# Nanobody variants against a bacterial lipocalin-like protein

## Target and site

The target is a lipocalin-like domain-containing protein from Bacteria, and the sequence shown may be one domain of it. Lipocalin-like domains are typically built around a β-barrel. The binder is a nanobody (VHH), a single antibody domain that meets its target mainly through three loops, CDR1, CDR2 and CDR3. Residues are numbered sequentially along each chain as shown, not by an antibody scheme.

Target sequence: MGPATMRKVMVCAAALAMALGSAVDAQAQDPSHRFGKWQMESDNPPPFINIMTYEPWGDGGMSITVESTNARGQDNAWGYDTMFDGEFREVWGQENAQTAVEWVNERTTRISNMRNGRVTQVIINTLSEDGNTISNEYVRLDENGKITGVGHAVYRRISQ

Starting binder sequence: QVQLVESGGGLVRPGGSLRLSCAASGSIDSIYKMGWYRQAPGKQRELVARITDSGSTYYADSVKGRFTISRDNAKNAVYLQMNSLKPEDTAVYYCNAIIKVSTYRRYWGQGTQVTVSS

The two are predicted to dock like this:
């Protein structure tokens, strides 16, 4: 029981510390720093555009709307709401889709995208220190939870 | 084709009241949420109030306690009761909604002017 017992104690302590840290960070963490409109940086020519809008939702939560136009000029919108509590909520504008969001730290959230009952993607969403850029790392998962790819996008703030 | 039509704007003295109305028309499958934004000259458009299909509401801090949003699902309409109006409330007010026809899109009204002046 030597190293394994030490490892179990360390895991439990780490989990408790992360839970306590998450609760404290959630109260200190402020979604209002993300509020506004954000345009995806892209080399795709017009009419392509992707706009992410963050707005208040509930008491201390956030509503996310993504509005896009593809290369053929076809418009689409989808979105979801979160209390940053790790609870899955429906994504309107997508079928059989749910999203959960939780704080990682004061500038970074983890976004878990579920499709048809399985998490298929995790996004690490990071607000820059100056508050004007959001970096998304898109981590794709297969049915066994293995990472199959990582994508990247940058959004630049276009309005508060 | 979906259209949002606002009404009820106008000129009112400080302390007065106005009621804005917005109705969505056209072939509409569903409306997720409706709300009001405003834009004063030289300023960015800001969210004033919003109501979801379940009735959950949001109000900007600057209007809490003075403005009330409500929704009539049968008429596809949203209303903004604006009481205790201040000169700082002067703006063009825009109706906004997330509406599904075949897919969801955000729609905007043309705007209605509200002027609060003595």
């Amino acid at each position: 029981m030597g190293p394994a017992t030490m490892r179990k104690v360390m895991v439990c302590a780490a989990a408790l510390a992360m839970a306590l840290g998450s609760a404290v960070d959630a109260q200190a963490q402020d979604p209002s720093h993300r509020f506004g409109k954000w345009q995806m940086e892209s080399d795709n020519p017009p009419p392509f555009i992707n706009i992410m809008t963050y707005e208040p939702w509930g008491d201390g939560g956030m509503s996310i709307t993504v509005e896009s136009t593809n290369a053929r000029g076809q418009d689409n919108a989808w979105g979801y709401d979160t209390m940053f509590d790790g609870e899955f909520r429906e994504v309107w504008g997508q079928e059989n889709a749910q999203t959960a969001v939780e704080w990682v730290n004061e500038r970074t959230t983890r976004i878990s995208n579920m499709r048809n009952g399985r998490v298929t993607q995790v996004i690490i969403n990071t607000l820059s220190e100056d508050g004007n850029t959001i970096s998304n790392e898109y981590v794709r998962l297969d049915e066994n939870g293995k990472i199959t790819g990582v994508g990247h996008a940058v959004y630049r703030r276009i309005s508060q | 084709q979906v259209q949002l039509v606002e009404s009820g704007g106008g000129l009112v003295r400080p302390g007065g009241s106005l009621r804005l109305s917005c109705a969505a028309s056209g072939s509409i499958d569903s409306i997720y949420k409706m709300g009001w934004y405003r834009q004063a000259p030289g300023k960015q458009r800001e969210l004033v109030a919003r109501i979801t299909d379940s009735g959950s509401t949001y109000y900007a801090d600057s209007v809490k306690g003075r403005f009330t949003i409500s929704r009539d699902n049968a008429k596809n309409a949203v209303y903004l009761q604006m009481n205790s109006l201040k000169p700082e409330d002067t703006a063009v007010y825009y109706c906004n909604a997330i509406i599904k026809v075949s897919t969801y899109r955000r729609y905007w009204g043309q705007g209605t002017q509200v002027t609060v002046s003595s």

All structures and outcomes here are computed, by comparing interface scores from a structure prediction model, and none is measured.

The site lies mostly on the target's strands, with loop residues G58, E90, W92, G93 and Q160 at its edge. It is rich in acid: E55, E67, D75, D81 and E90 all belong to the target. Among them sit nonpolar surfaces, chiefly P56, W57, A77 and W92.

In the starting model, the binder's CDR1 reaches D81, W92 and S63 through Y32 and K33. In CDR2, R50 pairs with E55 and Y58 lies against P56. CDR3 supplies I98 and Y104 near W92, R105 beside D75, and R106 in a salt bridge with E67. From the framework, Y37 and L47 touch E55 and Q44 reaches Q160.

Each variant below carries one substitution, made on the template, meaning the best design so far.

## 1. Y104G

The substitution is in CDR3. In the template, Y104 forms a backbone-to-backbone hydrogen bond with the target's A77, while its ring rests against A77, W92 and G93. Glycine removes the whole side chain.

Predicted summary for Y104G: a setback. The template stays as it was. The model does not place G104 reliably, so its contacts can't be read. The likely reason is the lost ring, which leaves nothing to cover W92 and its neighbors.

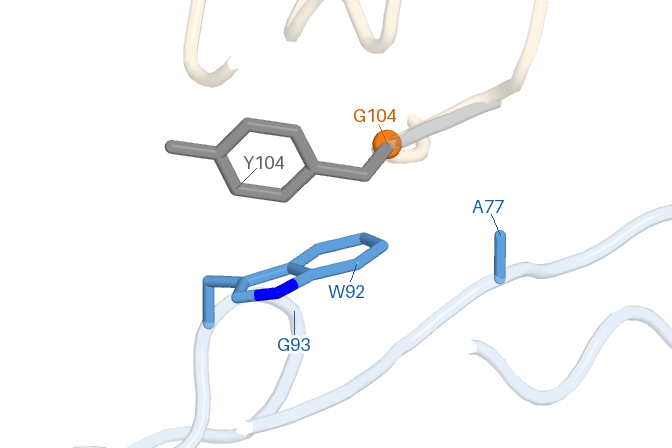
Close-up of Y104G laid onto the earlier design's pose, with the old side chain in gray, the new residue in orange and the target's A77, W92 and G93 in blue. These views use one predicted model apiece and draw its polar contacts as dashes; the text goes by what most predictions agree on, which may be fewer bonds.

## 2. Y32F

Y32 sits in CDR1, where it hydrogen-bonds to the target's D81 and lies against W92. Phenylalanine keeps the aromatic ring but drops the hydroxyl.

The Y32F variant should bind the target less tightly than the template, which is therefore kept. The position of F32 is too uncertain in the model to list contacts. A plausible reason is that phenylalanine cannot hydrogen-bond to D81 through its side chain, leaving that acid without its partner.

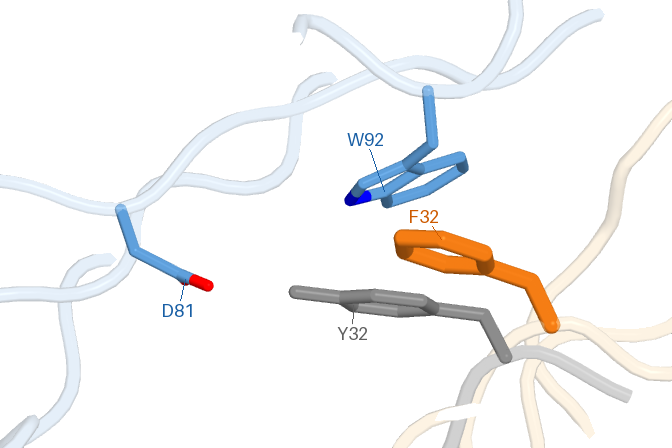
Close-up of Y32F with the target's D81 and W92.

## 3. Y58I

This substitution is in CDR2, where Y58 lies against the target's P56. Isoleucine is also nonpolar, but it is smaller, branched and not aromatic.

The Y58I variant's predicted grip on the target is looser than before, and Y58 stays in the template. I58 has no trustworthy placement. The flat tyrosine ring probably covers the proline better than a short aliphatic chain can.

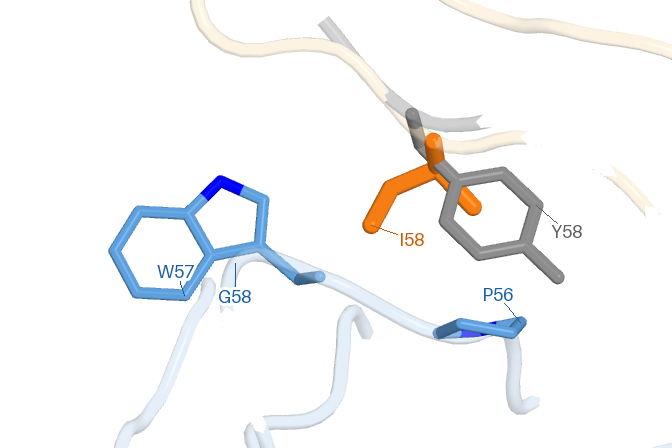
Close-up of Y58I with the target's P56, W57 and G58.

## 4. R105L

R105 is in CDR3 and lies along the target's D75. Despite the opposite charges, the model shows packing there and no salt bridge. Leucine swaps the long charged chain for a compact nonpolar one.

Predicted summary for R105L: an improvement. The substitution is carried forward, so the template now has L105. The leucine lies against both D75 and N76, and the nearby T103 of the binder gains a hydrogen bond to N76. The likely reason is this broader contact, won at little cost because the arginine had no salt bridge to lose.

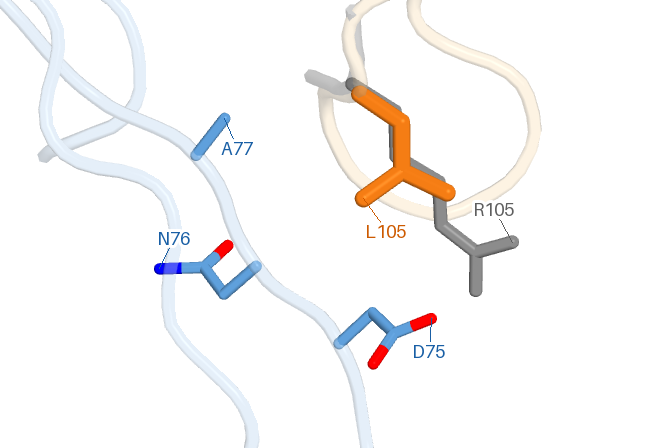
Close-up of R105L with the target's D75, N76 and A77.

## 5. S102D

S102 is also in CDR3, but it has no steady contact with the target. Aspartate adds a negative charge at this position.

The S102D variant should bind the target about as well as the template, which is left unchanged. D102 makes no steady contact either. With the side chain away from the interface before and after, a small effect is what one would expect.

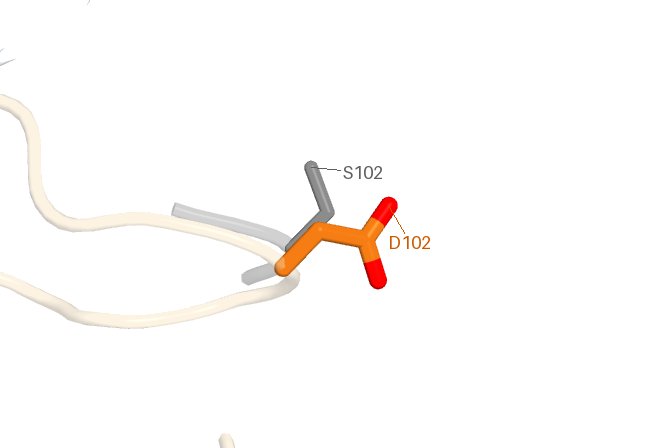
Close-up of S102D, with no target residue close enough to be drawn.

## 6. Y58L

The substitution returns to CDR2. In the current template, Y58 touches the target's W57 as well as P56. Leucine is nonpolar and flexible, and like isoleucine it has no ring.

The Y58L variant's predicted grip on the target is much looser than before, so Y58 remains. The model gives no dependable position for L58. Both aliphatic replacements tried here are predicted to weaken binding, which suggests that greasiness alone does not replace the aromatic ring beside P56.

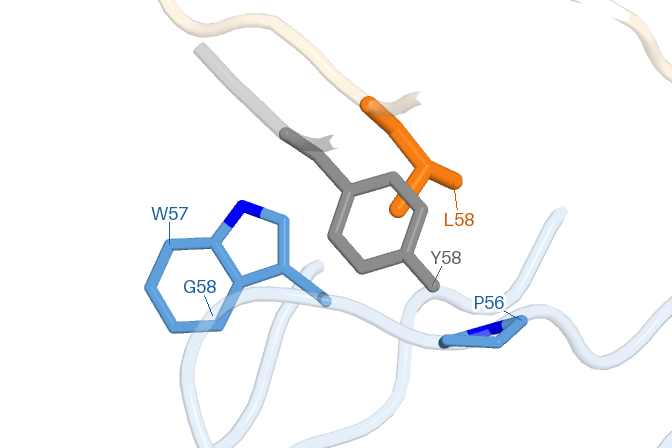
Close-up of Y58L with the target's P56, W57 and G58.

## 7. Y32R

Y32, in CDR1, still hydrogen-bonds to the target's D81 and lies against W92. Arginine gives up the aromatic ring for a long, positively charged chain.

Predicted summary for Y32R: an improvement. The template now carries R32 along with L105. R32 forms a salt bridge with D81 and keeps its contact with W92, although elsewhere the binder's R106 loses a hydrogen bond to T65. The gain probably comes from placing a positive charge opposite an acid without giving up the tryptophan.

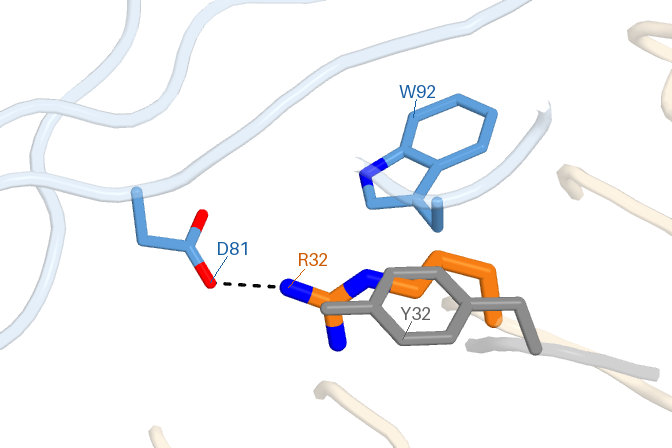
Close-up of Y32R with the target's D81 and W92.

## 8. T103R

In CDR3, T103 hydrogen-bonds to the target's N76, a contact that appeared with L105. Arginine is much larger and adds a positive charge near D75.

The T103R variant should bind the target about as well as the template, and T103 is retained. R103 lies against N76 and hydrogen-bonds to the backbone of D75, but it forms no salt bridge with that residue's acidic side chain. One set of modest contacts seems to have replaced another.

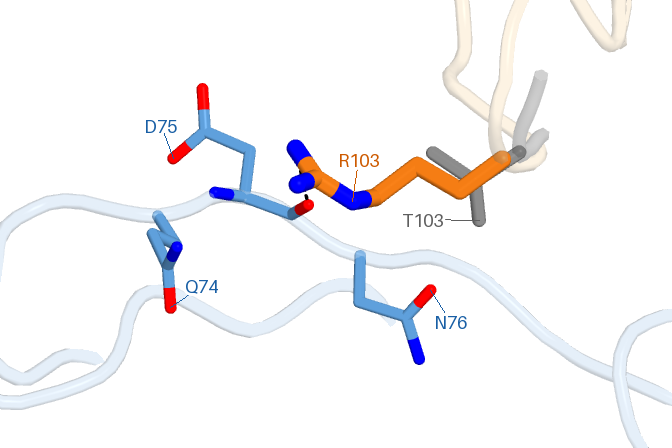
Close-up of T103R with the target's Q74, D75 and N76.

## 9. I98N

I98 is a CDR3 residue whose nonpolar side chain lies against the target's W92. Asparagine is polar and offers hydrogen-bonding groups instead of a greasy surface.

The I98N variant's predicted grip on the target is much looser than before, and the template keeps I98. N98 cannot be placed with confidence. Asparagine likely pays a cost for burying its polar group beside the tryptophan, with no new partner visible to repay it.

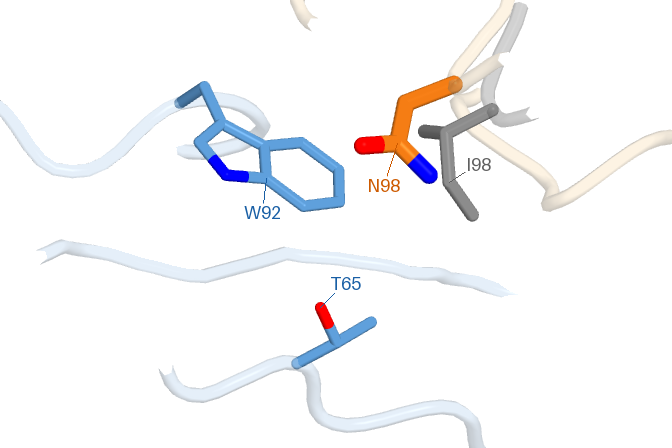
Close-up of I98N with the target's T65 and W92.

## 10. Y104V

Y104 still bonds backbone to backbone with the target's A77 and covers A77, W92 and G93. Valine retains a small nonpolar side chain where glycine had none.

Predicted summary for Y104V: a large setback. The template is unchanged. V104 has no reliable pose, so the fate of the backbone bond is unknown. Valine is probably too small to cover the surface that the tyrosine ring does.

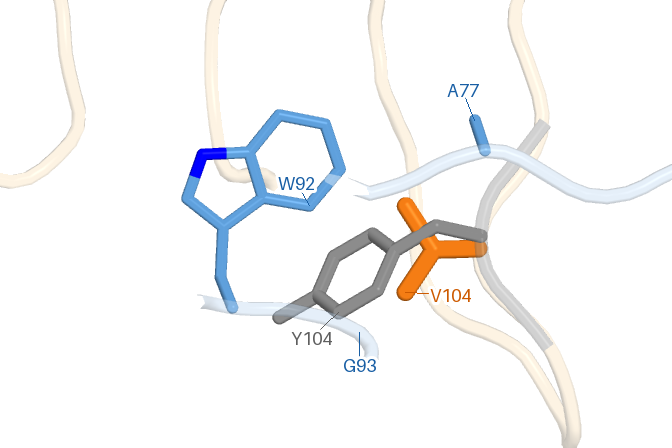
Close-up of Y104V laid onto the earlier design's pose, with the target's A77, W92 and G93.

## 11. R106Y

At the far end of CDR3, R106 forms a salt bridge with the target's E67 and packs against it. It also sits close to the target's K37, which has the same charge. Tyrosine removes the positive charge, and with it both the attraction and the repulsion.

The R106Y variant should bind the target far less tightly than the template, so R106 stays. The model leaves Y106 without a settled position. The result suggests that the pairing with E67 matters more than any relief from K37.

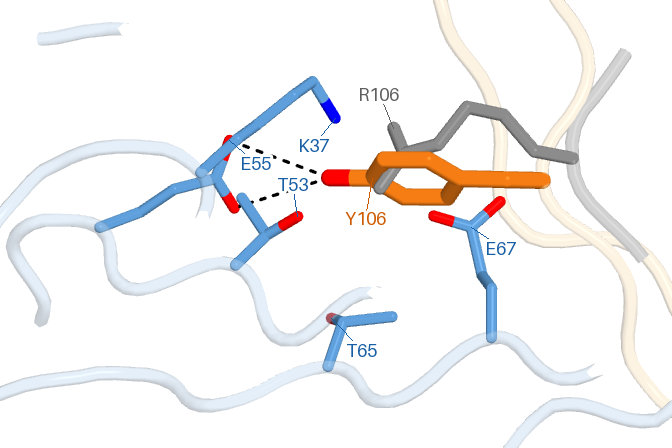
Close-up of R106Y with the target's K37, T53, E55, T65 and E67.

## 12. I98R

I98, resting on the target's W92, is tested again in CDR3. Arginine is long and charged, and the site has several acids that might attract it.

The I98R variant's predicted grip on the target is much looser than before, and I98 is kept. R98 has no dependable placement, so no new salt bridge can be claimed. As with asparagine, the likely problem is a polar group where the tryptophan favors a nonpolar neighbor.

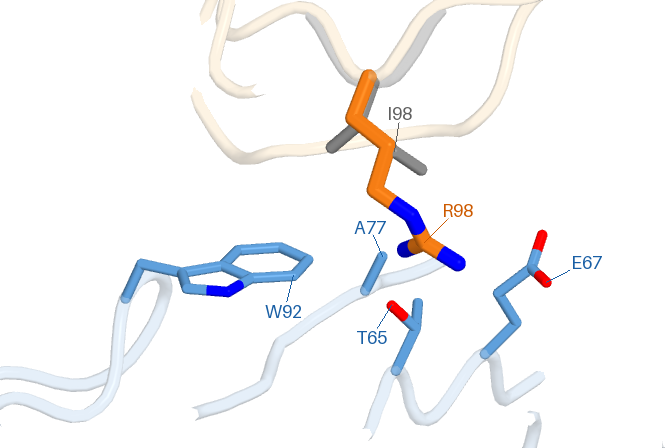
Close-up of I98R laid onto the earlier design's pose, with the target's T65, E67, A77 and W92.

## 13. Y104M

Y104 again starts with its backbone bond to the target's A77 and its packing on A77, W92 and G93. Methionine is long, flexible and nonpolar, closer to tyrosine in reach than valine is.

Predicted summary for Y104M: a large setback. The template keeps Y104. Here the contacts are readable: M104 preserves the backbone bond and still touches W92 and G93, but no longer packs on A77. The binder's R106 even gains a hydrogen bond to T65. Since so much survives, the lost aromatic ring is the likeliest reason, though the contacts alone don't explain so large a drop.

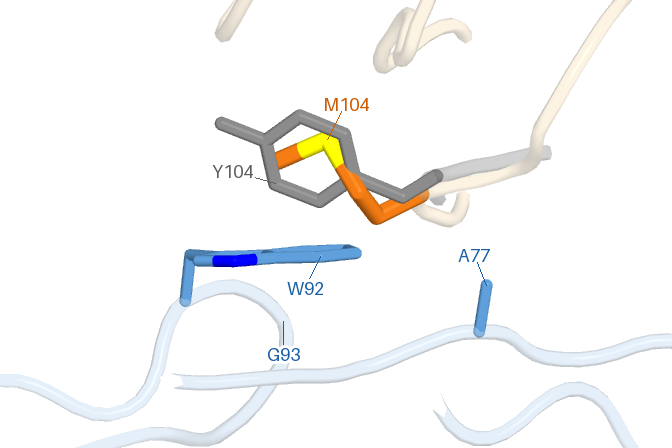
Close-up of Y104M with the target's A77, W92 and G93.

## 14. R50L

R50 is in CDR2. In the current template its side chain hydrogen-bonds to the backbone of the target's P56, while the salt bridge with E55 seen in the starting model is not present. Leucine has neither charge nor hydrogen-bonding groups in its side chain.

The R50L variant should bind the target less tightly than the template, which retains R50. L50 packs against E55, and the bond to P56 is gone. A nonpolar chain beside an acid is probably a poor exchange for that polar contact.

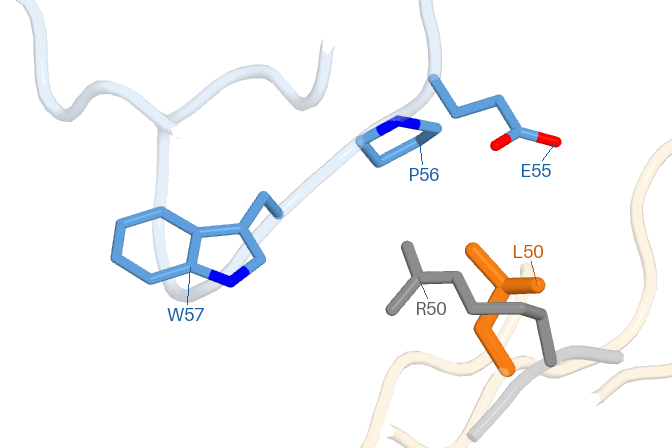
Close-up of R50L with the target's E55, P56 and W57.

## 15. L105Y

L105, carried in the template since R105L, lies against the target's D75 and N76. Tyrosine is larger and aromatic, with a hydroxyl that could engage the acid.

The L105Y variant's predicted grip on the target is much looser than before, so L105 stays. Y105 does hydrogen-bond to D75 and pack on it, but its contact with N76 disappears. The new bond apparently does not make up for the compact leucine's fit across both residues.

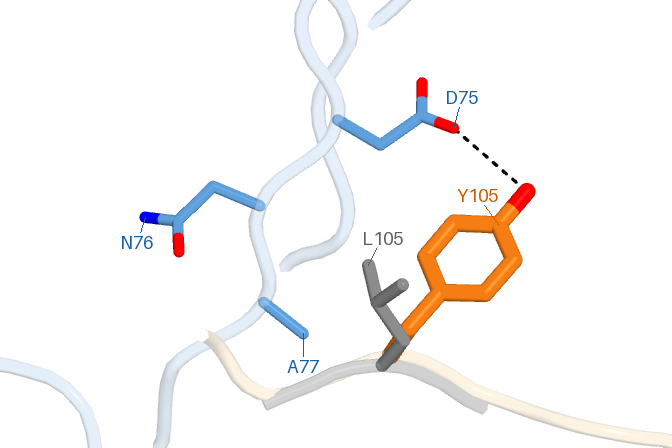
Close-up of L105Y with the target's D75, N76 and A77.

## 16. K33I

K33 is in CDR1, next to R32, and hydrogen-bonds to the target's T65 in the current template. Isoleucine replaces a positive, flexible chain with a nonpolar one.

Predicted summary for K33I: a setback. K33 remains in the template. I33 lies against W92 but loses the bond to T65. Extra nonpolar contact with the tryptophan seems not to compensate for losing a polar, charged group in this acidic, hydroxyl-bearing part of the site.

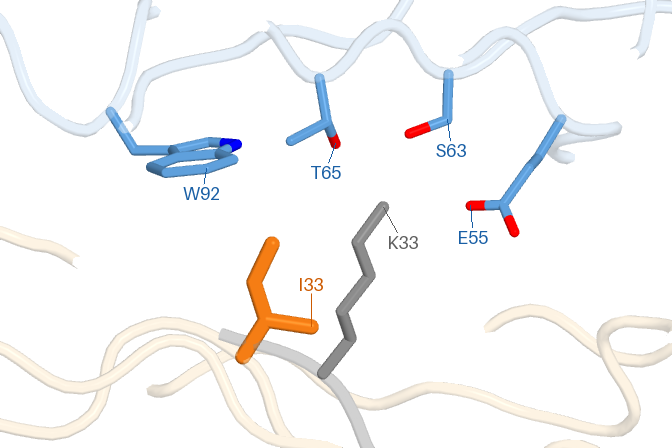
Close-up of K33I with the target's E55, S63, T65 and W92.

## 17. K33R

The same K33, with its hydrogen bond to the target's T65, is now replaced by arginine. The positive charge is kept, but the end of the side chain becomes broader and can form more hydrogen bonds.

The K33R variant should bind the target far more tightly than the template, and it becomes the new one, with R32, R33 and L105. R33 forms a salt bridge with E55 and hydrogen-bonds to both S63 and T65. Arginine's ability to serve several polar partners at once is the likely reason.

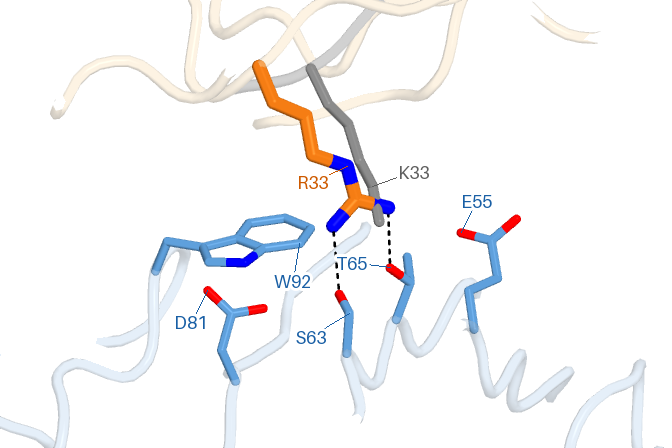
Close-up of K33R with the target's E55, S63, T65, D81 and W92.

## 18. T103S

T103, in CDR3, hydrogen-bonds to the target's N76. Serine keeps the hydroxyl but loses a methyl group.

The T103S variant's predicted grip on the target is no tighter or looser than before, and the template stands. S103 makes only slight contact with D75 and N76, without a steady hydrogen bond. That bond therefore appears to contribute little.

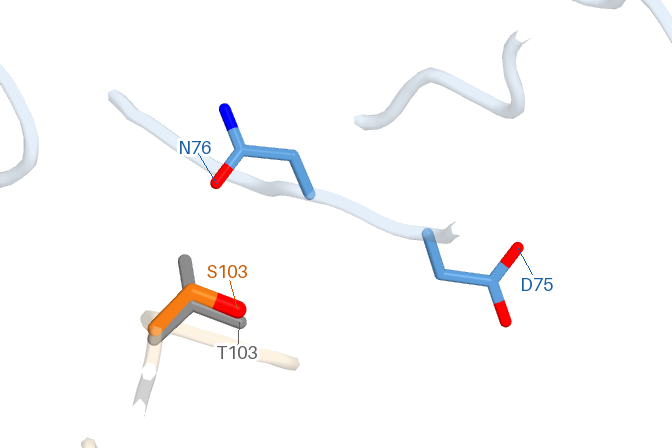
Close-up of T103S with the target's D75 and N76.

## The best design

The best design is the K33R variant, which combines Y32R, K33R and R105L. It is predicted to bind far more tightly than the starting design, and its modelled interface is confident.

Final binder sequence: QVQLVESGGGLVRPGGSLRLSCAASGSIDSIRRMGWYRQAPGKQRELVARITDSGSTYYADSVKGRFTISRDNAKNAVYLQMNSLKPEDTAVYYCNAIIKVSTYLRYWGQGTQVTVSS

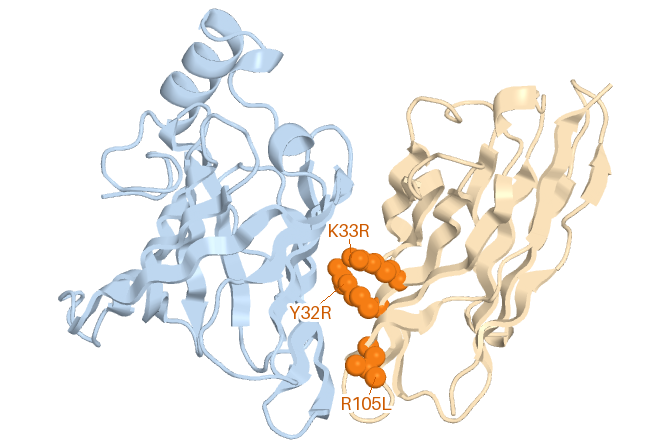
The whole final complex, with the target in pale blue, the binder in pale orange and the side chains that differ from the start as orange spheres.

## What this target wants from a binder

The predictions favor positive charge where the binder faces the target's acids. Arginine at 32 pairs with D81, arginine at 33 pairs with E55 while also bonding S63 and T65, and arginine at 106 pairs with E67. At 33, lysine is predicted to be much weaker than arginine, and isoleucine weaker still. Position 50 also favors arginine over leucine, for its polar contacts with P56 and, in the final model, E55.

Charge is not the answer everywhere. Position 98 needs a nonpolar side chain against W92, since both asparagine and arginine are predicted to be costly there. Position 105 favors compact leucine over D75 and N76, ahead of both arginine and tyrosine, even though an acid is close by.

Two positions favor tyrosine. At 104, glycine, valine and methionine all fall short over A77, W92 and G93. At 58, isoleucine and leucine both fall short beside P56. No other aromatic residue is tried at either place, so whether the ring alone is enough remains open.

Positions 102 and 103 look tolerant of the few changes tried, and are less promising places to seek large gains. The things to avoid are stripping the charge from arginines that face acids, putting polar groups against W92, and trading the tyrosines for aliphatic side chains. Y37 and Q44 also touch the target, but they are never varied, so their importance is untested.